The starting design was a nanobody that sat against glucose-6-phosphate isomerase from Actinomycetes, touching it with all three CDRs and most extensively with CDR3. Predicted interface quality lies behind every statement about binding here, and structures and outcomes alike were computed, not measured.

Target sequence: MQPVPVVRHLDEVAEITWSDHRGRISFRTGIGDGTVPSADLCSGVARLEPGGWLALHRHAAPEVYQVLSGTGVVTLDGQQHEVGAGSAVYIPGNREHGIRNSGDGPLEFVYVYQTDSITDVDYVWSPAG

Starting nanobody, numbered sequentially rather than by an antibody scheme: QVQLQESGGGLVQAGGSLRLSCAASGITISGRDVAWYRQTPGKQRERIAIILSDGDTDYVDSVKGRFTISRDDAKNTMYLQMNSLIPEDTAVYYCNLDKWSGRGPEDFWGRGTQVTVSS

Here is the predicted structure of the unmutated complex.
Amino acid sequence: MQPVPVVRHLDEVAEITWSDHRGRISFRTGIGDGTVPSADLCSGVARLEPGGWLALHRHAAPEVYQVLSGTGVVTLDGQQHEVGAGSAVYIPGNREHGIRNSGDGPLEFVYVYQTDSITDVDYVWSPAG
Amino acid sequence: QVQLQESGGGLVQAGGSLRLSCAASGITISGRDVAWYRQTPGKQRERIAIILSDGDTDYVDSVKGRFTISRDDAKNTMYLQMNSLIPEDTAVYYCNLDKWSGRGPEDFWGRGTQVTVSS
Repeated sequence: MQPVPVVRHLDEVAEITWSDHRGRISFRTGIGDGTVPSADLCSGVARLEPGGWLALHRHAAPEVYQVLSGTGVVTLDGQQHEVGAGSAVYIPGNREHGIRNSGDGPLEFVYVYQTDSITDVDYVWSPAG
Repeated sequence: QVQLQESGGGLVQAGGSLRLSCAASGITISGRDVAWYRQTPGKQRERIAIILSDGDTDYVDSVKGRFTISRDDAKNTMYLQMNSLIPEDTAVYYCNLDKWSGRGPEDFWGRGTQVTVSS
């Protein structure tokens, strides 16, 4: 199936909310969620409420976070980095990473994966530290 | 293609032991939640043991102290050691793997292996 240009608004995209030992997070994947043909890139917006996080993991697809608002801590290859609005985070393929909300308000960030569909991203979770 | 294959089931007398194995192909089990379920005819599949991606384990009360879930990531295989078996343990046993993608988790199942405990 050949991809076509598309515009989607995130309020038209189903929100996924997840809460267990792997994290407390919600997100909407506007591009690459499998409902409209696309290739090469997936993108969406994630939201961590205060106390929210995504546990340490890795996947083959490289990823970028672009923080829109809030404050957080990103762990990259075992090192912690503070992030806030305007921060950009580059995560090469198969590098261990995680993120937590360190502030009193929501932490929101764009994520972009280099892959055809978000369902192709295979998460491998790190053991508890 | 993800495939799970159980082995080690069979007929055993009450008080006996069995060790079930589940070999995975098309995916590595390291860093993932893996579990054992069982099902008797006419009932829903029941999760009886789980080992989480972080290494924590949990069991339903009816098997605590008698069953032990384990994994050997180098062999890409999970196990269920079943001791002190009772006739109520008679069921088809299924292994389960949780593959997390960008849309969240998806369950994968083995074909099942019959365990029959005779009195």

In CDR1, Gly31 made a backbone hydrogen bond with target Trp125, Arg32 formed a salt bridge with target Asp122, and Asp33 engaged target His21 and Arg22. Leu52 of CDR2 rested on the same histidine, and Asp98 of CDR3 paired with the same arginine. The binder's Trp100 lay among target Trp18, Arg22, Tyr123 and Trp125, while Lys99 and residues 101 to 103 followed the target from Asp122 back to a short helix containing Ile118 and Thr119.

The first mutant, aspartate 54 to asparagine in CDR2, was expected to strengthen the complex. The aspartate had grazed target Pro127 and Ala128, and the asparagine grazed His21 and Pro127. Such faint contacts hardly explained the gain, though shedding a charge may have helped. This became the parent sequence, in which binder Ser53 hydrogen-bonded to target His21.

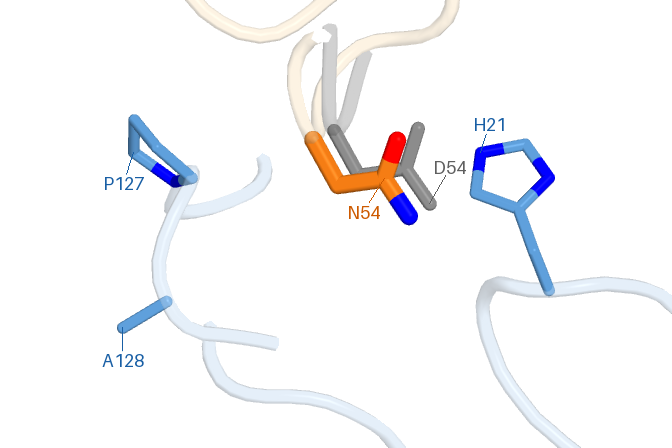
Aspartate 54 to asparagine near target His21, Pro127 and Ala128, with the old side chain gray, the new one orange and target residues blue. Only one of the repeated predictions is pictured each time, with dashes for its possible hydrogen bonds; the text follows the consensus of the predictions, so the two can differ.

Glycine 102 to proline in CDR3 was predicted to weaken binding greatly. The glycine had made a backbone hydrogen bond with target Ile118, and the mutant found no reliable pose. Proline lacks an amide hydrogen and restricts the backbone, which this version of the loop may not have accommodated.

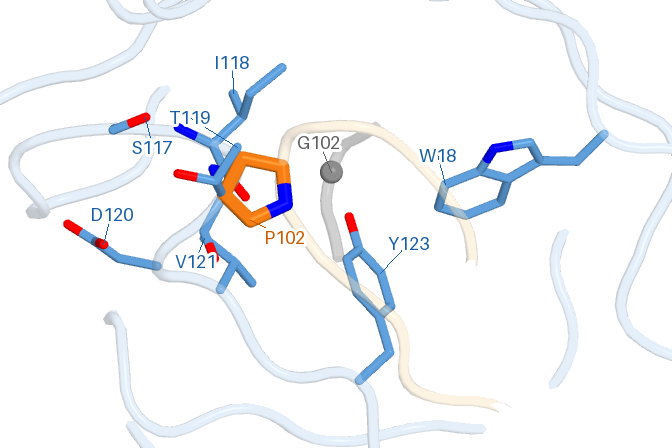
Glycine 102 to proline, laid onto the earlier pose, near target Trp18, Ile118 and Tyr123.

With leucine 52 changed to isoleucine, the modelled binder held more weakly than the parent sequence. Both side chains packed on target His21, but neighboring Ser53 lost its hydrogen bond to that ring. Branching nearer the backbone perhaps shifted CDR2, and new packing by Asn54 on target Ala128 and Trp100 on target Asp20 did not compensate.

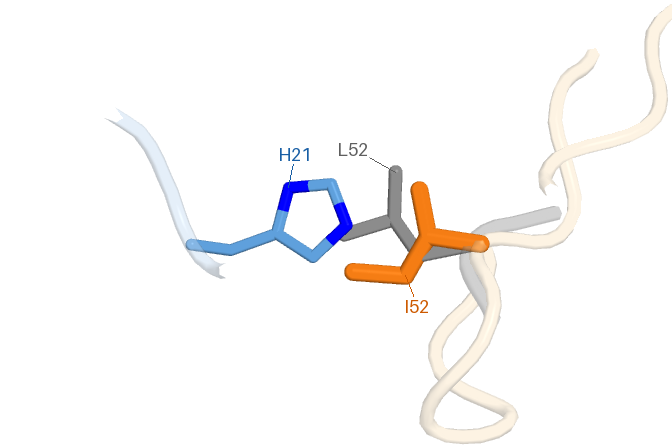
Leucine 52 to isoleucine beside target His21.

Swapping arginine 32 to methionine and aspartate 98 to asparagine gave a far weaker predicted binder, with no dependable pose. The substitutions removed the charges that had paired with target Asp122 and Arg22, respectively, and their costs could not be separated.

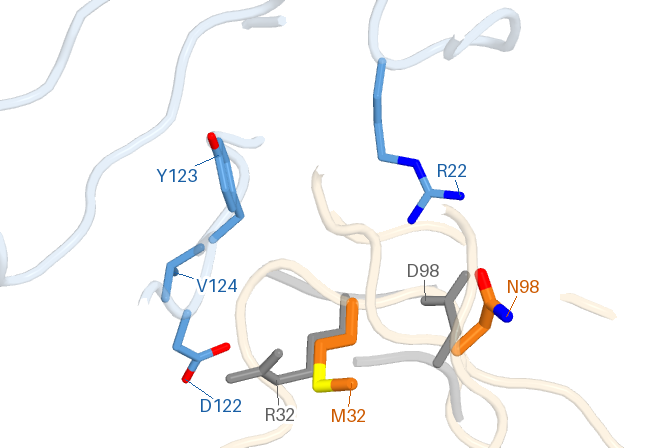
Arginine 32 to methionine and aspartate 98 to asparagine, laid onto the earlier pose, near target Asp122 and Arg22.

The mutant taking the binder's aspartate 33 to asparagine was likely to bind much less avidly than the parent sequence. The aspartate had hydrogen-bonded to target His21 and formed a salt bridge with Arg22, whereas the mutant could not be placed with confidence. Since the two side chains are so alike in shape, the charge was probably what mattered.

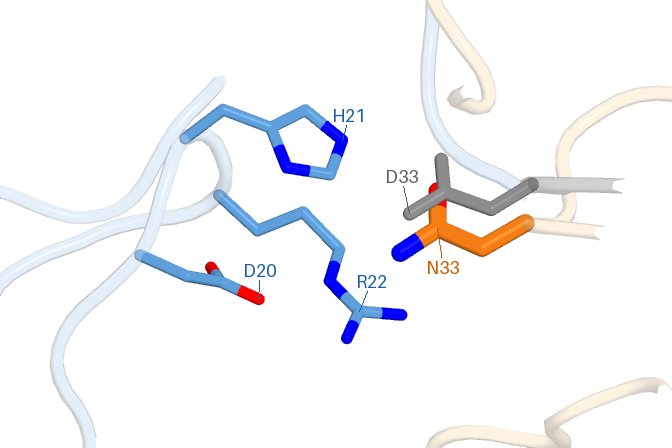
Binder aspartate 33 to asparagine beside target His21 and Arg22.

Serine 53 to aspartate was expected to weaken the complex severely. The serine's hydrogen bond to target His21 gave way to an uncertain pose. A larger, charged group may have been hard to fit there, close to the binder's own Asp33.

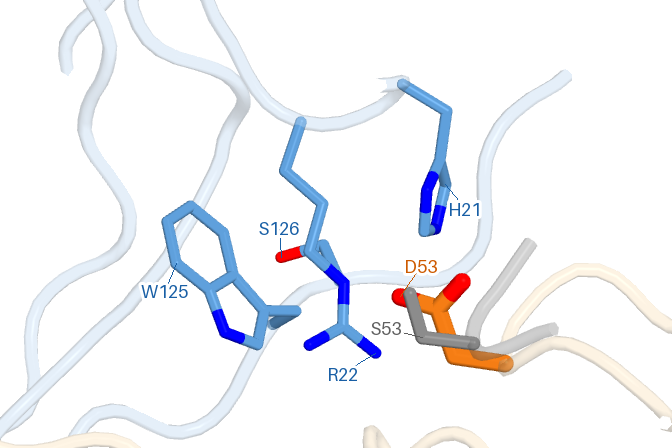
Serine 53 to aspartate near target His21, Arg22 and Trp125.

Arginine 32 to valine was predicted to reduce binding sharply, and no convincing pose emerged. Valine has neither the reach nor the charge to pair with target Asp122, suggesting that this salt bridge was important in its own right.

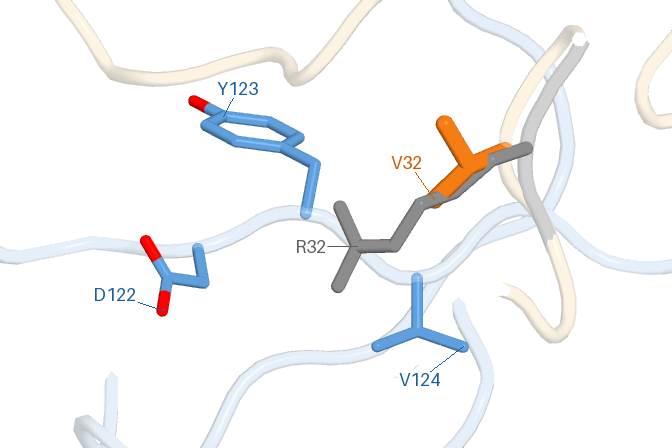
Arginine 32 to valine near target Asp122, Tyr123 and Val124.

With arginine 103 changed to isoleucine, the computed binding was stronger than that of the parent sequence. The arginine had hydrogen-bonded to the backbone of target Asp33 and packed on Ile118 and Thr119. Isoleucine kept the packing and added target Ile16, so a compact hydrophobic group seemed to suit this patch better, even though Ser53 also lost its bond to target His21. The substitution was carried forward.

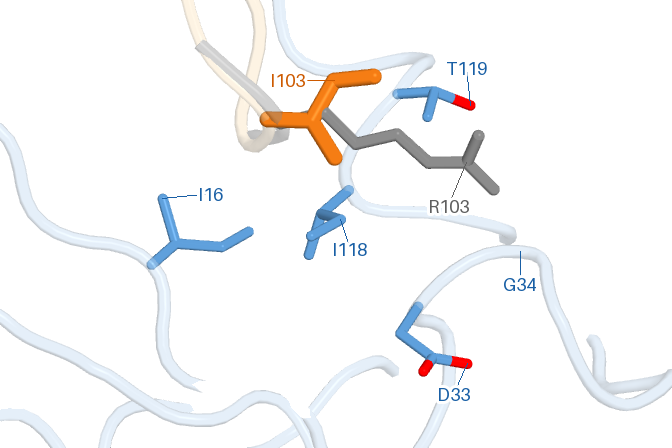
Arginine 103 to isoleucine among target Ile16, Asp33, Ile118 and Thr119.

Exchanging arginine 32 for lysine left a weaker predicted binder. The salt bridge to target Asp122 survived, Ser53 regained target His21 and met Trp125, and Trp100 added target Phe27. The contacts therefore did not explain the decline, although arginine's broader guanidinium may pair better with a carboxylate.

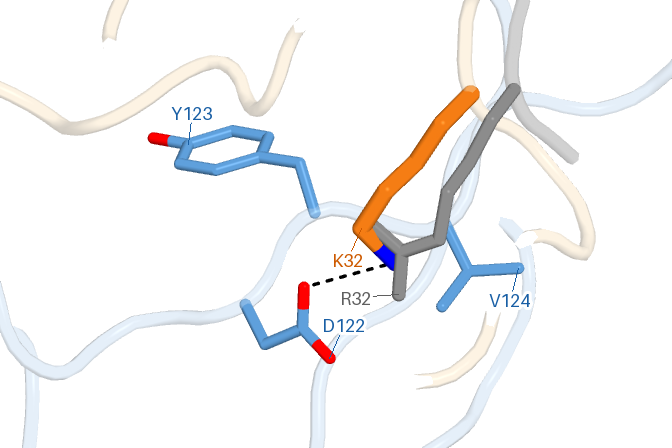
Arginine 32 to lysine beside target Asp122.

The mutant combining binder aspartate 33 to asparagine with glycine 102 to tryptophan was likely to bind far less avidly. The old residues had held target His21, Arg22 and Ile118, and no trustworthy pose remained. Because Asn33 had been so costly alone, this said little about the tryptophan.

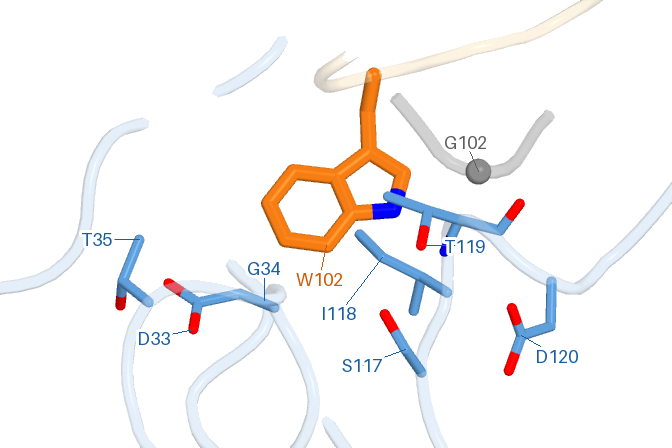
Glycine 102 to tryptophan, laid onto the earlier pose, near target Asp33, Ile118 and Thr119.

Glycine 102 to proline together with proline 105 to threonine was expected to strengthen the complex, and the pair entered the parent sequence. In place of the glycine's bond to target Ile118, Pro102 made a backbone hydrogen bond to Trp18 and packed on Phe27, Ile118 and Tyr123. Thr105 leaned on target Trp18, where the old proline had made no lasting contact. Trp100 gave up its backbone bond to target Tyr123, while Lys99 gained one to the backbone of target Thr119 and Ser53 engaged target His21 and Trp125.

Pro102 had fared badly earlier, so context evidently mattered. Removing Pro105 may have freed the loop to settle differently, but Ile103 had also arrived since then, and Thr105 was never tried alone.

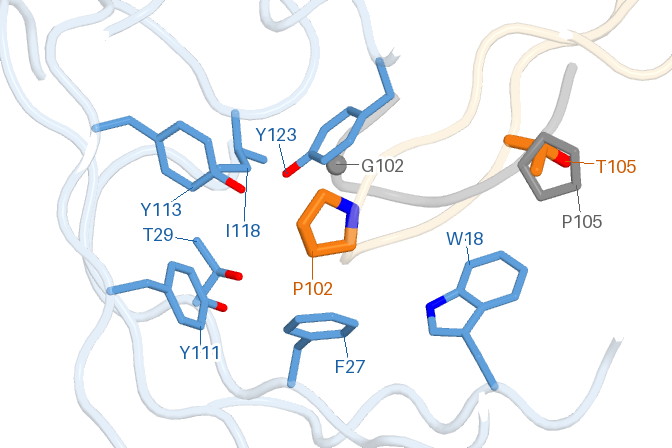
Glycine 102 to proline and proline 105 to threonine near target Trp18, Phe27, Ile118 and Tyr123.

Serine 30 to glutamate with asparagine 54 to serine was predicted to weaken binding. Ser30 of CDR1 had only brushed target Val124, whereas the glutamate formed a salt bridge with target Arg58. Ser54 kept a light touch on target Pro127 but not His21. The new ion pair did not yield a net gain, and neither substitution could be blamed individually.

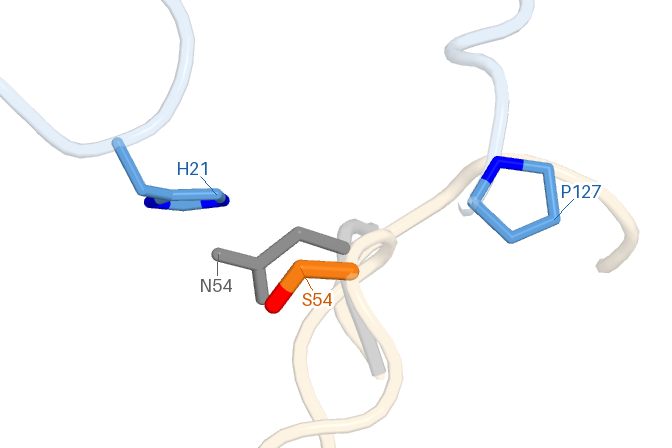
Asparagine 54 to serine near target His21 and Pro127.

With leucine 52 changed to methionine and serine 53 to proline, the modelled binder was weaker than the parent sequence. Methionine still packed on target His21, and Asn54 settled against target Pro127. The proline, however, lost the serine's hydrogen bond to His21 and merely skimmed target Trp125 and Pro127, making it the likelier, though unproven, cause.

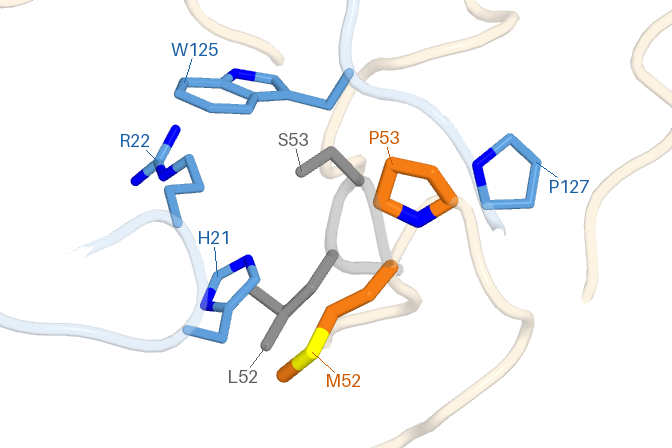
Leucine 52 to methionine and serine 53 to proline near target His21, Trp125 and Pro127.

Swapping asparagine 54 to aspartate and isoleucine 103 to glutamate produced a much weaker predicted binder without a credible pose. Asn54 had lain lightly on target His21 and Pro127, and Ile103 had packed on target Asp33, Ile118 and Thr119. Since the starting design had tolerated Asp54, I suspected the glutamate, which put a negative charge beside a target aspartate and a hydrophobic patch, but it was not tested separately.

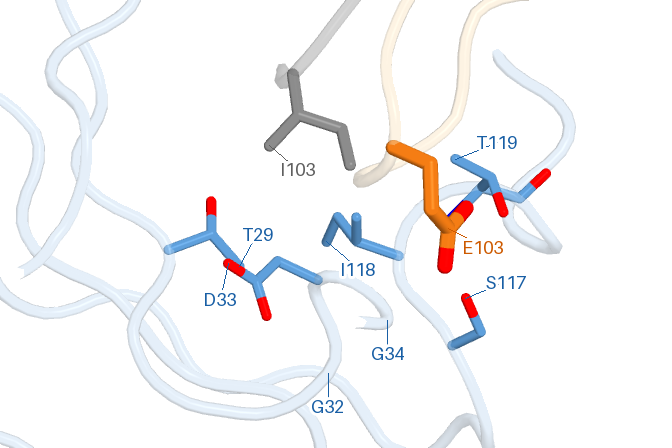
Isoleucine 103 to glutamate, laid onto the earlier pose, near target Asp33, Ile118 and Thr119.

The aspartate 98 to glutamate mutant was likely to bind about as well as the parent sequence, which was retained. Both acids formed the salt bridge with target Arg22, so the site apparently had room for an extra methylene.

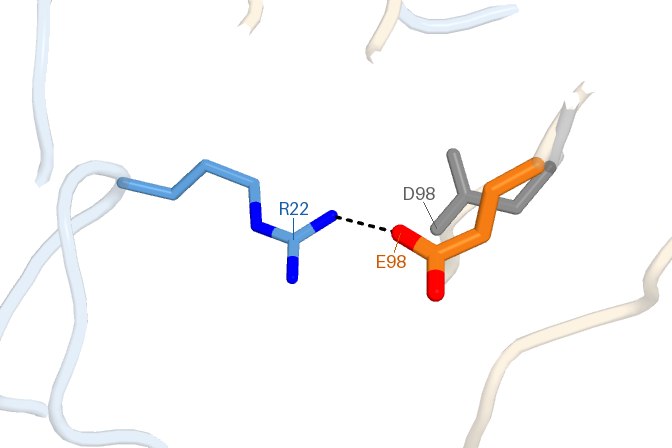
Aspartate 98 to glutamate beside target Arg22.

Asparagine 54 to tryptophan was expected to weaken the complex substantially. The indole packed on target His21, Pro127 and Ala128, where asparagine had made only glancing contact. Trp100 recovered its backbone bond to target Tyr123, and Pro102 and Ile103 reached target Tyr113 and Thr29, respectively. However, Ser53 lost target His21 and Trp125, and Pro102 lost its bond to target Trp18. The bulk seemed to have pushed the binder out of a better seat.

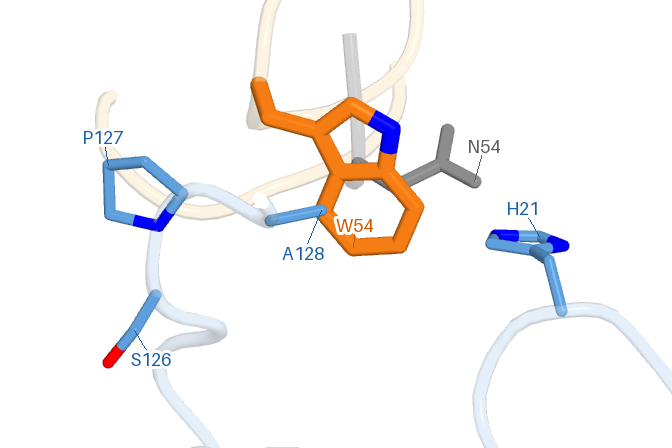
Asparagine 54 to tryptophan near target His21, Pro127 and Ala128.

Serine 53 to glycine was predicted to weaken binding greatly. The serine had hydrogen-bonded to target His21 and packed on Trp125, while glycine only skirted these residues and Ser126. Losing the hydroxyl, and perhaps loosening the loop, plausibly accounted for the drop.

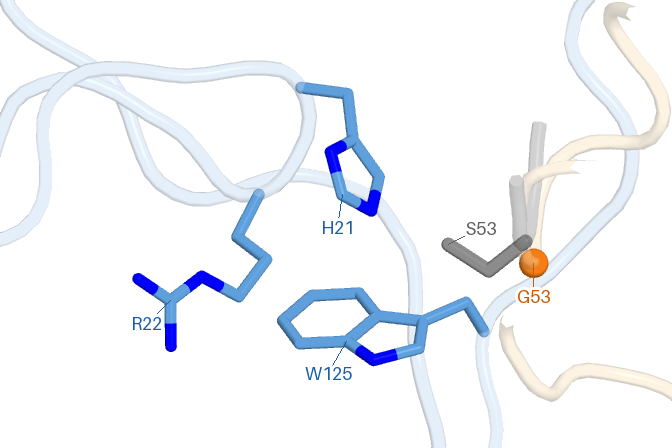
Serine 53 to glycine near target His21, Arg22 and Trp125.

The best design overall thus carried aspartate 54 to asparagine, glycine 102 to proline, arginine 103 to isoleucine and proline 105 to threonine. Its interface was confidently modelled, and it was predicted to bind far better than the starting nanobody.

Final sequence: QVQLQESGGGLVQAGGSLRLSCAASGITISGRDVAWYRQTPGKQRERIAIILSNGDTDYVDSVKGRFTISRDDAKNTMYLQMNSLIPEDTAVYYCNLDKWSPIGTEDFWGRGTQVTVSS

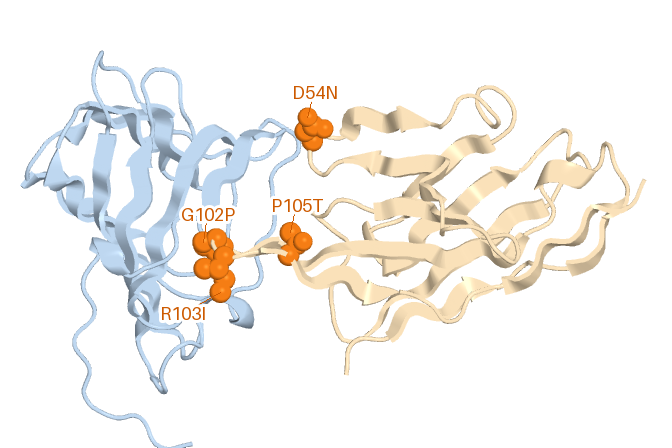
The final complex, with the target pale blue, the binder pale orange and side chains that differ from the start as orange spheres.

Taken together, the predictions favored arginine at binder position 32 facing target Asp122, aspartate at 33 beside target His21, and either acid at 98 facing target Arg22. In CDR2 they favored leucine at 52 and serine at 53 against target His21, with a modest, neutral asparagine at 54. In CDR3, Trp100, which was never varied, sat among the target's aromatic residues, and hydrophobic Ile103 suited the surface around target Ile118. Proline at 102 was favored only in the company of Ile103 and Thr105.

The predictions argued against neutralizing positions 32 or 33, replacing Ser53, adding bulk at 54 and, less certainly, placing an acid at 103. Extra contacts were no guarantee of better predicted binding, particularly when they displaced existing hydrogen bonds.